Nanobody variants against the Arabidopsis tropinone reductase homolog At2g29370

A phenylalanine on a helix marked the modelled binding site on the target, the tropinone reductase homolog At2g29370 from Arabidopsis thaliana. The starting nanobody gathered side chains from CDR3 and its framework around that ring. Every structure and binding effect described here was computed, and none was measured.

Target sequence: MAKRGESLRDKPKWSLEGMTALVTGGSKGLGKAVVEELAMLGARVHTCARDETQLQESLREWQAKGLQVTTSVCDVSSRDQREKLMETVSSLFQGKLSILVPNVGIGVLKPTTECTAEEFSFIIATNLESTFHFSQLAHPLLKASGSGNIVLMSSVAGVVNLGNTSIYGATKGAMNQLARNLACEWASDNIRANSVCPWFITTPSTKDFLGDKDVKEKVESVTPLRRVGEANEVSSLVAFLCLPAASYITGQTICVDGGFTINGFSLP

Starting nanobody: QLQLVESGGGLVQAGGSMRLSCAASRNVTYSLVGWHRQAPGKQRELVAKILNGKTSYADSVKGRFTISRDNTKNTVYLQMNSLKVEDTAVYYCAAFDFVEQESYWGQGTQVTVSS

Structure prediction before any mutation:
Amino acid sequence: MAKRGESLRDKPKWSLEGMTALVTGGSKGLGKAVVEELAMLGARVHTCARDETQLQESLREWQAKGLQVTTSVCDVSSRDQREKLMETVSSLFQGKLSILVPNVGIGVLKPTTECTAEEFSFIIATNLESTFHFSQLAHPLLKASGSGNIVLMSSVAGVVNLGNTSIYGATKGAMNQLARNLACEWASDNIRANSVCPWFITTPSTKDFLGDKDVKEKVESVTPLRRVGEANEVSSLVAFLCLPAASYITGQTICVDGGFTINGFSLP
Amino acid sequence: QLQLVESGGGLVQAGGSMRLSCAASRNVTYSLVGWHRQAPGKQRELVAKILNGKTSYADSVKGRFTISRDNTKNTVYLQMNSLKVEDTAVYYCAAFDFVEQESYWGQGTQVTVSS
């Protein structure tokens, strides 16, 4: 009987050891939780953000925990900076990327008739164009890895109406469709693509604001689990989708929302 | 992204009044906006907040401080009356954006109340 080699078939299905990842927007919030989750499962992770100080603080924390994380400054709304980031990623990971998590998103909360053309263009460029372009740039690296995976950080706003979120919701809905398209188109390259749609999620920077009585009561009234989510409840799904254990899951849009998006009208 | 800039702080005598301003770089009409303060050696505390026209205040400032909003100027105010020495702190403006699920903080403005 032949000895097991270092093939993908021989790796534990609950480990990311030997895998490489790019997570955009990883200095705080959900992106930071995703970086940590992937690195704790054994991946080498590169991340980026605009705020160098915040990146360095996060990097010191990750290094103290023994996590394999590198960082660079990148404004994802800039095409040139996206291209430079992917050159860095390619050099760092020797032309192979196992995991791509585009996580940067912005929005505006206002009636559609009050939105400006400038707001529309900037949100489209930041959320949708950047995600599409990162996917294009990453494709040869994901293919070269032999088992590529893309997880698009979407939102419940791309699945249901939240009110006054038309531009943001449109970009997140487009991400959900992009995941389906790439899943089918890139299956022959052994690349999976899925989207994750969080509801309200507690992070260190948002904890007190989401604990506000008026906000909390409103969220709880429409959420079957009667609470906001925790960052690790989202990052756990993101990491699971990247595992060999999830190898048959592609083209899916998965809400992490305590049942919010399926909590419709209730009969008396 | 969202920038918040506080102004209006300085030195004031006990019993006096002062108005702080927080200028936002974009519309914050639908955001939860609050004033926080941090005295030397103490933890930062929420002083006043406004959401959808509803205001609330810390017990220590209730009746003396008033938060208000001018949406045409993207500015939130904190009117502070009957100031006490214990109101001495750095005052921070903070906003929570429900769409981005991010909090934003200004750099702070010093308020010093002398006896």

Numbering is sequential along each chain and follows no antibody scheme. The phenylalanine was target F209. Beyond it, CDR3 reached the target loops around G107 and F200, while CDR2 lysines paired with target D212 and D214. All substitutions were in the nanobody, and each mutant was built on and compared with the running best.

The first mutant, V99N, came out far behind in the prediction. In CDR3, valine had rested against target G107, L109 and Y168. Asparagine gained a backbone hydrogen bond to Y168 but lost L109, and the neighbouring binder E100 lost its hydrogen bond to G107. A polar amide was probably a poor replacement beside a leucine and an aromatic ring. Valine stayed.

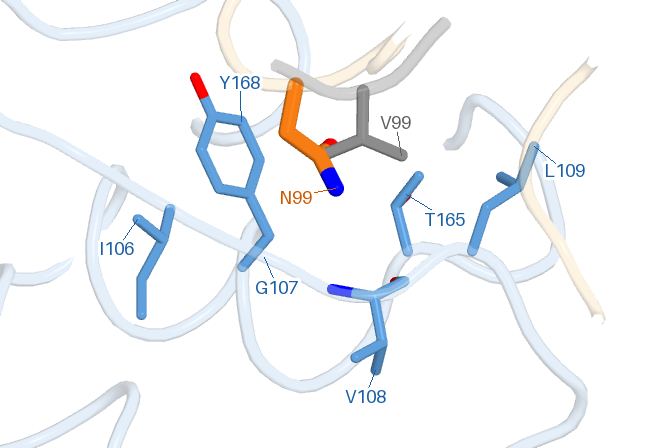
V99N beside target G107, L109 and Y168, with the old side chain in gray, the new one in orange and target residues in blue. These views use one predicted model apiece and draw its polar contacts as dashes; the description keeps to bonds found in a majority of the models.

With N52G and F98L, predicted affinity was lower. Position 52 in CDR2 had no lasting contact in either form. In CDR3, F98 had lain against target F200 and V215, whereas leucine met L109 instead. Losing the ring from that hydrophobic surface seems the likelier cause, although the glycine may also have loosened CDR2. Neither substitution was kept.

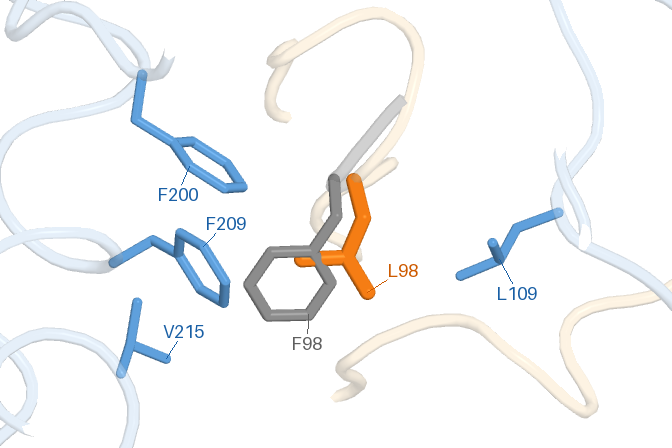
F98L among target L109, F200, F209 and V215.

L51F left predicted binding essentially unchanged. This CDR2 leucine only grazed target V215, and phenylalanine did no more. The extra bulk apparently found no new surface to cover, and leucine remained.

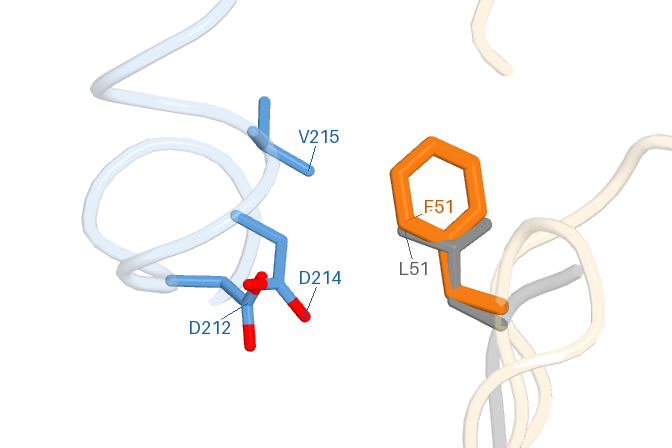
L51F near target D212, D214 and V215.

The CDR3 pair Q101L and S103I reduced predicted binding. Q101 had hydrogen bonded to the backbone of target W199 and I201, and S103 to that of target S205. Leucine preserved the contact with target F200, and isoleucine lay against S205 and F209, but neither side chain can form hydrogen bonds. Framework W105 also left F209. Hydrophobic contact seemingly did not repay the lost bonds, and the pair was dropped.

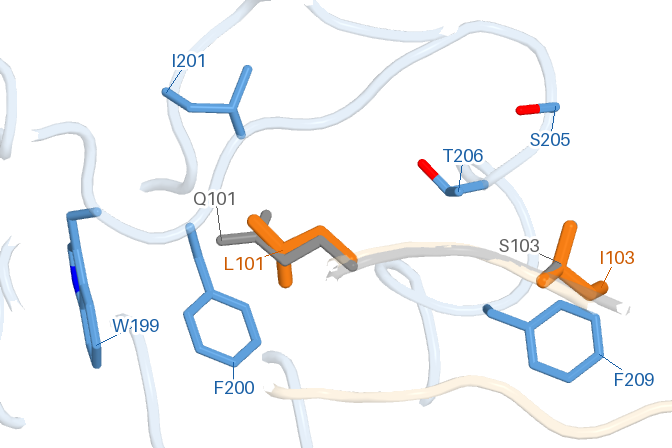
Q101L and S103I with target W199, F200, I201, S205 and F209.

A mutant carrying F96L and Q101T was far less likely to bind, by the model. In CDR3, F96 had touched target T206, F209 and L210, while Q101 had held the backbone on either side of target F200. The mutant could not be placed reliably, so its contacts were unknown. Threonine may be too short to replace glutamine's hydrogen bonds, but the two effects could not be separated. The starting design remained the running best.

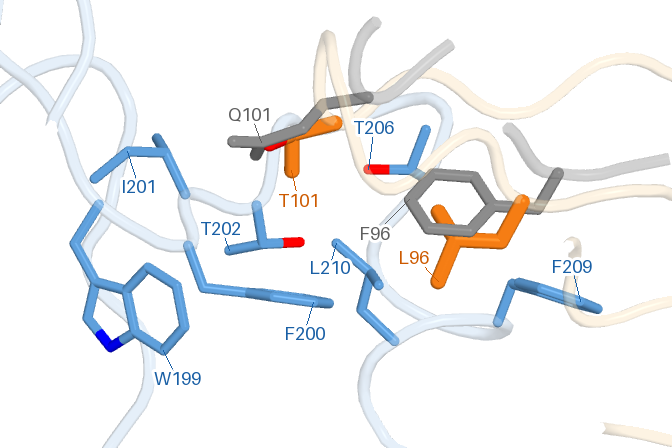
F96L and Q101T with target W199, F200, I201, T206, F209 and L210.

S31D with F96G came out ahead in the prediction. Position 31 in CDR1 did not engage the target before or after. Glycine gave up the ring's contacts with target T206 and L210 and only brushed F209. Around it, binder S103 and W105 left F209 as binder F98 settled against it, and binder E102 and S103 each gained a hydrogen bond to target S205. Glycine may have let CDR3 seat itself better, though a contribution from D31 cannot be excluded. Both substitutions entered the running best.

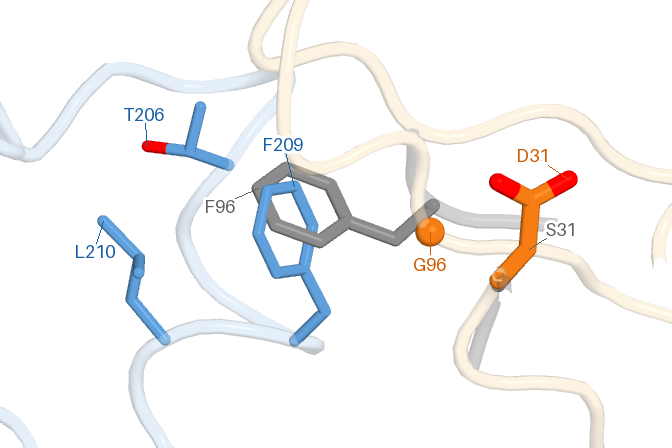
S31D and F96G, with target T206, F209 and L210.

Predicted affinity was much lower for L32S with G96D. In CDR1, L32 had leaned on target F209 and D212, and serine held neither. Aspartate at 96 brought a charge against the F209 ring, and binder S103 lost a hydrogen bond to the target S205 backbone. Lost hydrophobic cover and a poorly solvated carboxylate could each have contributed. Both were discarded.

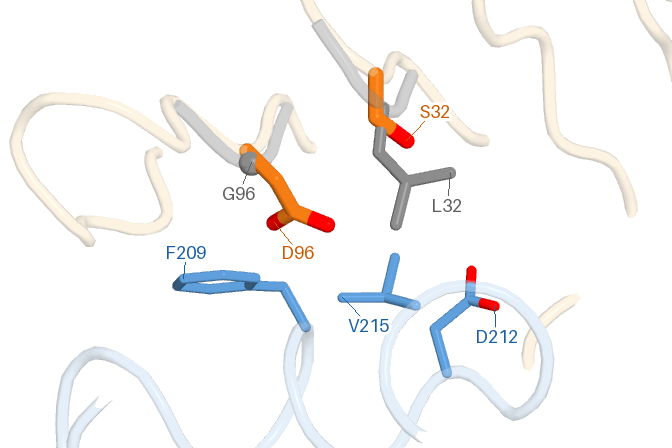
L32S and G96D near target F209, D212 and V215.

Combining V99N with Q101S sharply reduced predicted binding. The model gave no trustworthy placement from which to read new contacts. The mutant lacked both the valine that had met target L109 and the glutamine that had reached the backbone of target W199 and I201. Since V99N had been costly alone, the share due to serine was unclear. The running best stood.

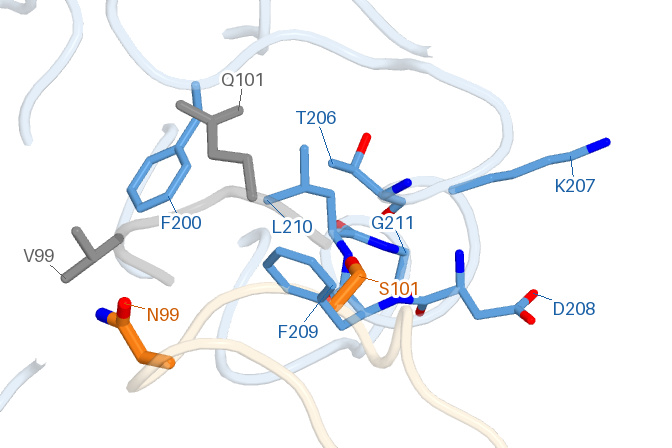
V99N and Q101S, with the mutant laid onto the earlier design's pose, near target F200, T206, F209 and L210.

K49Q made the nanobody less likely to bind, by the model. This CDR2 lysine had formed salt bridges with target D212 and D214. Glutamine offered only a hydrogen bond to D212, and although binder K54 took up a salt bridge with D214, that apparently did not compensate. The acidic patch seemed to favor a positive charge at 49, and lysine was retained.

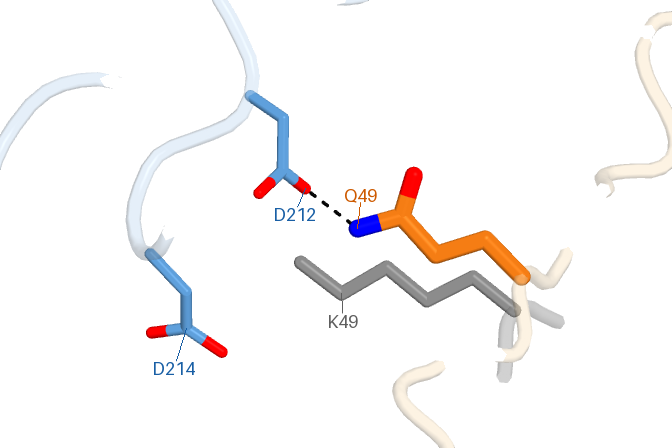
K49Q beside target D212 and D214.

V33Q and D97N together came out behind in the prediction and were set aside. Position 33 in CDR1 made no persistent contact either way. In CDR3, D97 had only skimmed target G107 and F209, whereas asparagine hydrogen bonded to the G107 backbone, and binder R26 gained contact with target V108. These gains did not explain the result.

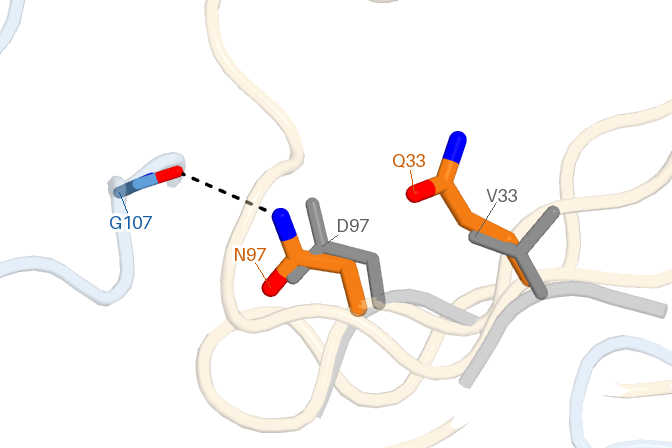
V33Q and D97N, with target G107.

For G53D, predicted affinity was about the same. Neither residue at this CDR2 position engaged the target, which may be why the added charge was tolerated. A hydrogen bond from binder Y30 to target E114 disappeared without evident cost. The running best kept glycine.

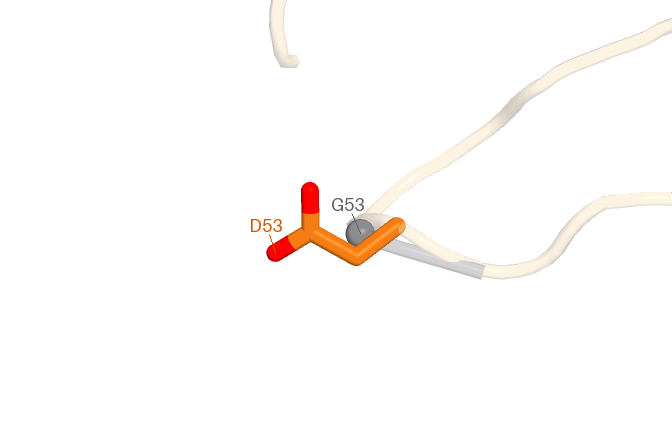
G53D, with no target residue close enough to be drawn.

L51W improved predicted binding. Where leucine had scarcely reached target V215, tryptophan lay against D214, V215 and K218 on a target helix. Since phenylalanine had made no difference here, the longer reach of the indole probably mattered more than aromatic character alone. Binder Y30, L32 and F98 lost contacts with target E114, F209 and L109, respectively, but the new surface seemed to outweigh them. W51 was carried forward.

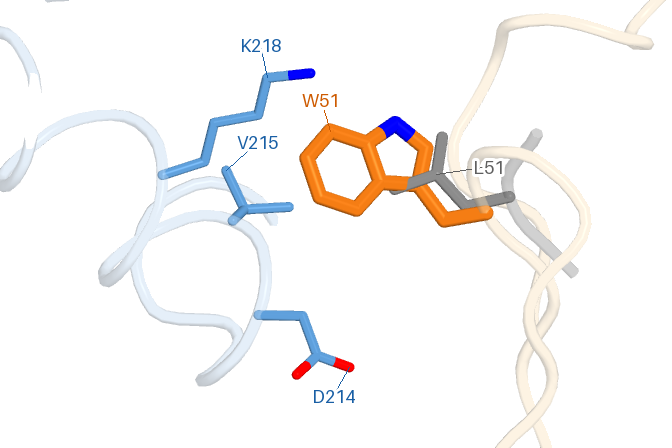
L51W beside target D214, V215 and K218.

With Y30L and L32Y in CDR1, predicted affinity was higher. Y30 had covered target L109, K110 and P111, and leucine touched L109 and N164. At 32, leucine had met only target D212, while tyrosine also reached F209 and V215 and added a hydrogen bond to D212. A ring tipped with a hydroxyl plausibly suited this border between hydrophobic and acidic surface. Binder K54 also gained contact with target D214, and binder F98 with target L210. Both substitutions joined the running best, their separate contributions unresolved.

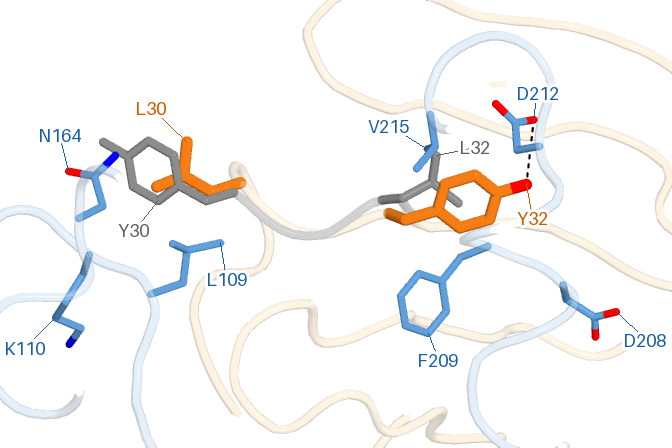
Y30L and L32Y with target L109, K110, N164, F209, D212 and V215.

F98W fell far behind in the prediction. Phenylalanine had nestled among target F200, F209, L210 and V215. Tryptophan exchanged L210 for L109, the nanobody shifted, and binder Y32 lost its contacts with F209 and V215 along with its hydrogen bond to target D212. The indole was probably too large to fit without displacing its neighbours, so F98 stayed.

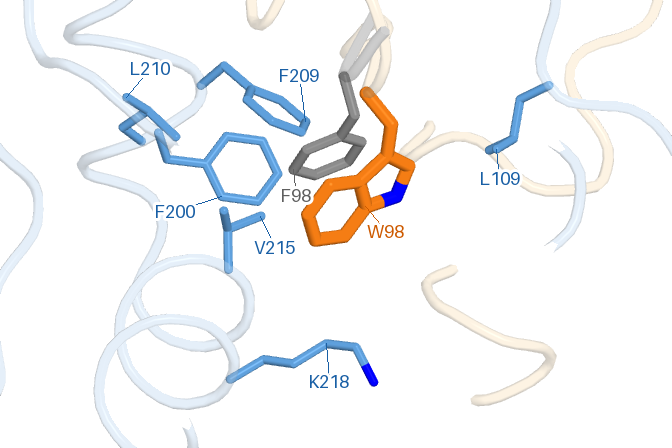
F98W among target L109, F200, F209, L210 and V215.

Predicted binding was greatly reduced by F98M with V99L. The nanobody adopted a different pose, in which the two positions roughly traded partners. Methionine left the target F200 and F209 cluster for L109, T165 and Y168, while leucine abandoned valine's site for F200. Both replacements were hydrophobic, which suggests that shape also mattered in holding CDR3 in register. Neither was adopted.

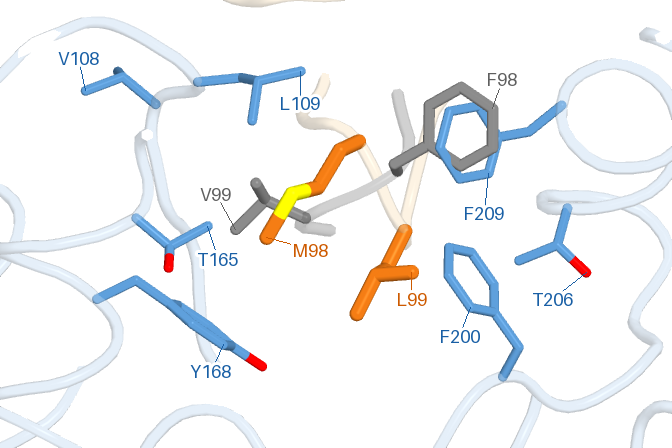
F98M and V99L with target L109, T165, Y168, F200 and F209.

The mutant with G96F and S103T was less likely to bind, by the model. The restored ring at 96 again touched target T206, F209 and L210, but binder F98 lost F209 and L210, and binder K49 sat less closely against target D212. Threonine touched F209 and kept a hydrogen bond to the target S205 backbone, yet lacked serine's backbone-to-backbone bond. The two binder phenylalanines may have competed for one surface, although threonine's part was not isolated. The pair was not kept.

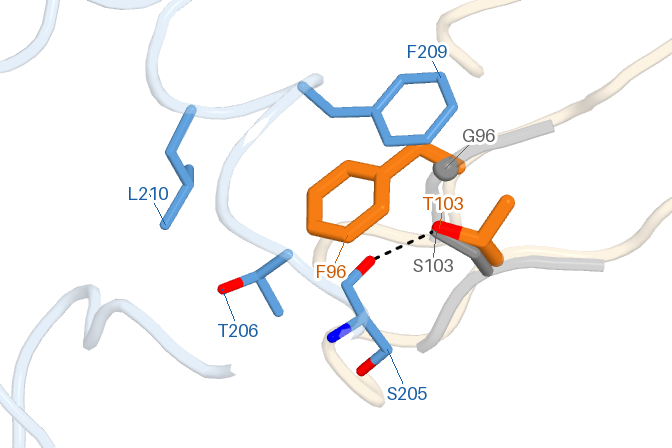
G96F and S103T near target S205, T206, F209 and L210.

The best design overall therefore carried Y30L, S31D, L32Y, L51W and F96G. It came out far ahead of the starting design in the prediction, and its interface was modelled with confidence.

Final nanobody: QLQLVESGGGLVQAGGSMRLSCAASRNVTLDYVGWHRQAPGKQRELVAKIWNGKTSYADSVKGRFTISRDNTKNTVYLQMNSLKVEDTAVYYCAAGDFVEQESYWGQGTQVTVSS

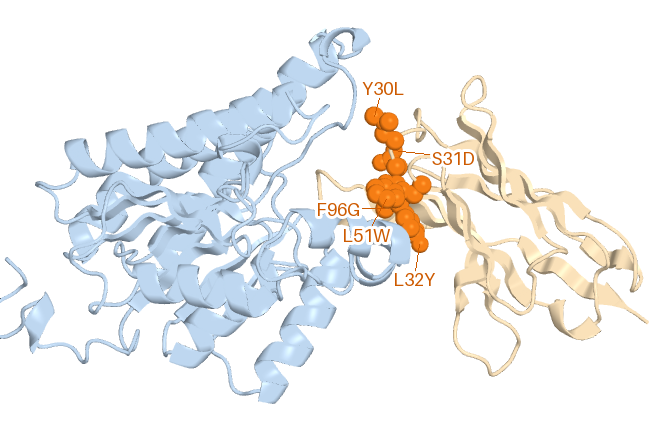
The whole final complex, with the target in pale blue, the binder in pale orange and the side chains that differ from the start as orange spheres.

Against this target, the predictions favored a CDR3 with closely fitted hydrophobic side chains: phenylalanine at 98 among target F200, F209, L210 and V215, and valine at 99 against target G107, L109 and Y168. Beside them, they favored polar groups able to bond to the target's backbone, namely glutamine at 101 for W199 and I201, and serine at 103 for S205. Binder E100 and E102 added a hydrogen bond to target G107 and a salt bridge to target K28, respectively, but were never varied. Glycine at 96 appeared to leave room for F98, although positions 96, 101 and 103 were only ever changed alongside another residue.

Around target D212 and D214, the predictions favored a positive lysine at 49, a broad tryptophan at 51 and, together with leucine at 30, a tyrosine at 32 spanning the acidic and hydrophobic surfaces. They argued against enlarging the ring at 98, placing a polar amide at 99 or removing the charge at 49. Less directly, they also disfavored non-aromatic residues at 98, bulk or charge at 96, and side chains at 101 and 103 that gave up the hydrogen bonds to the target's backbone.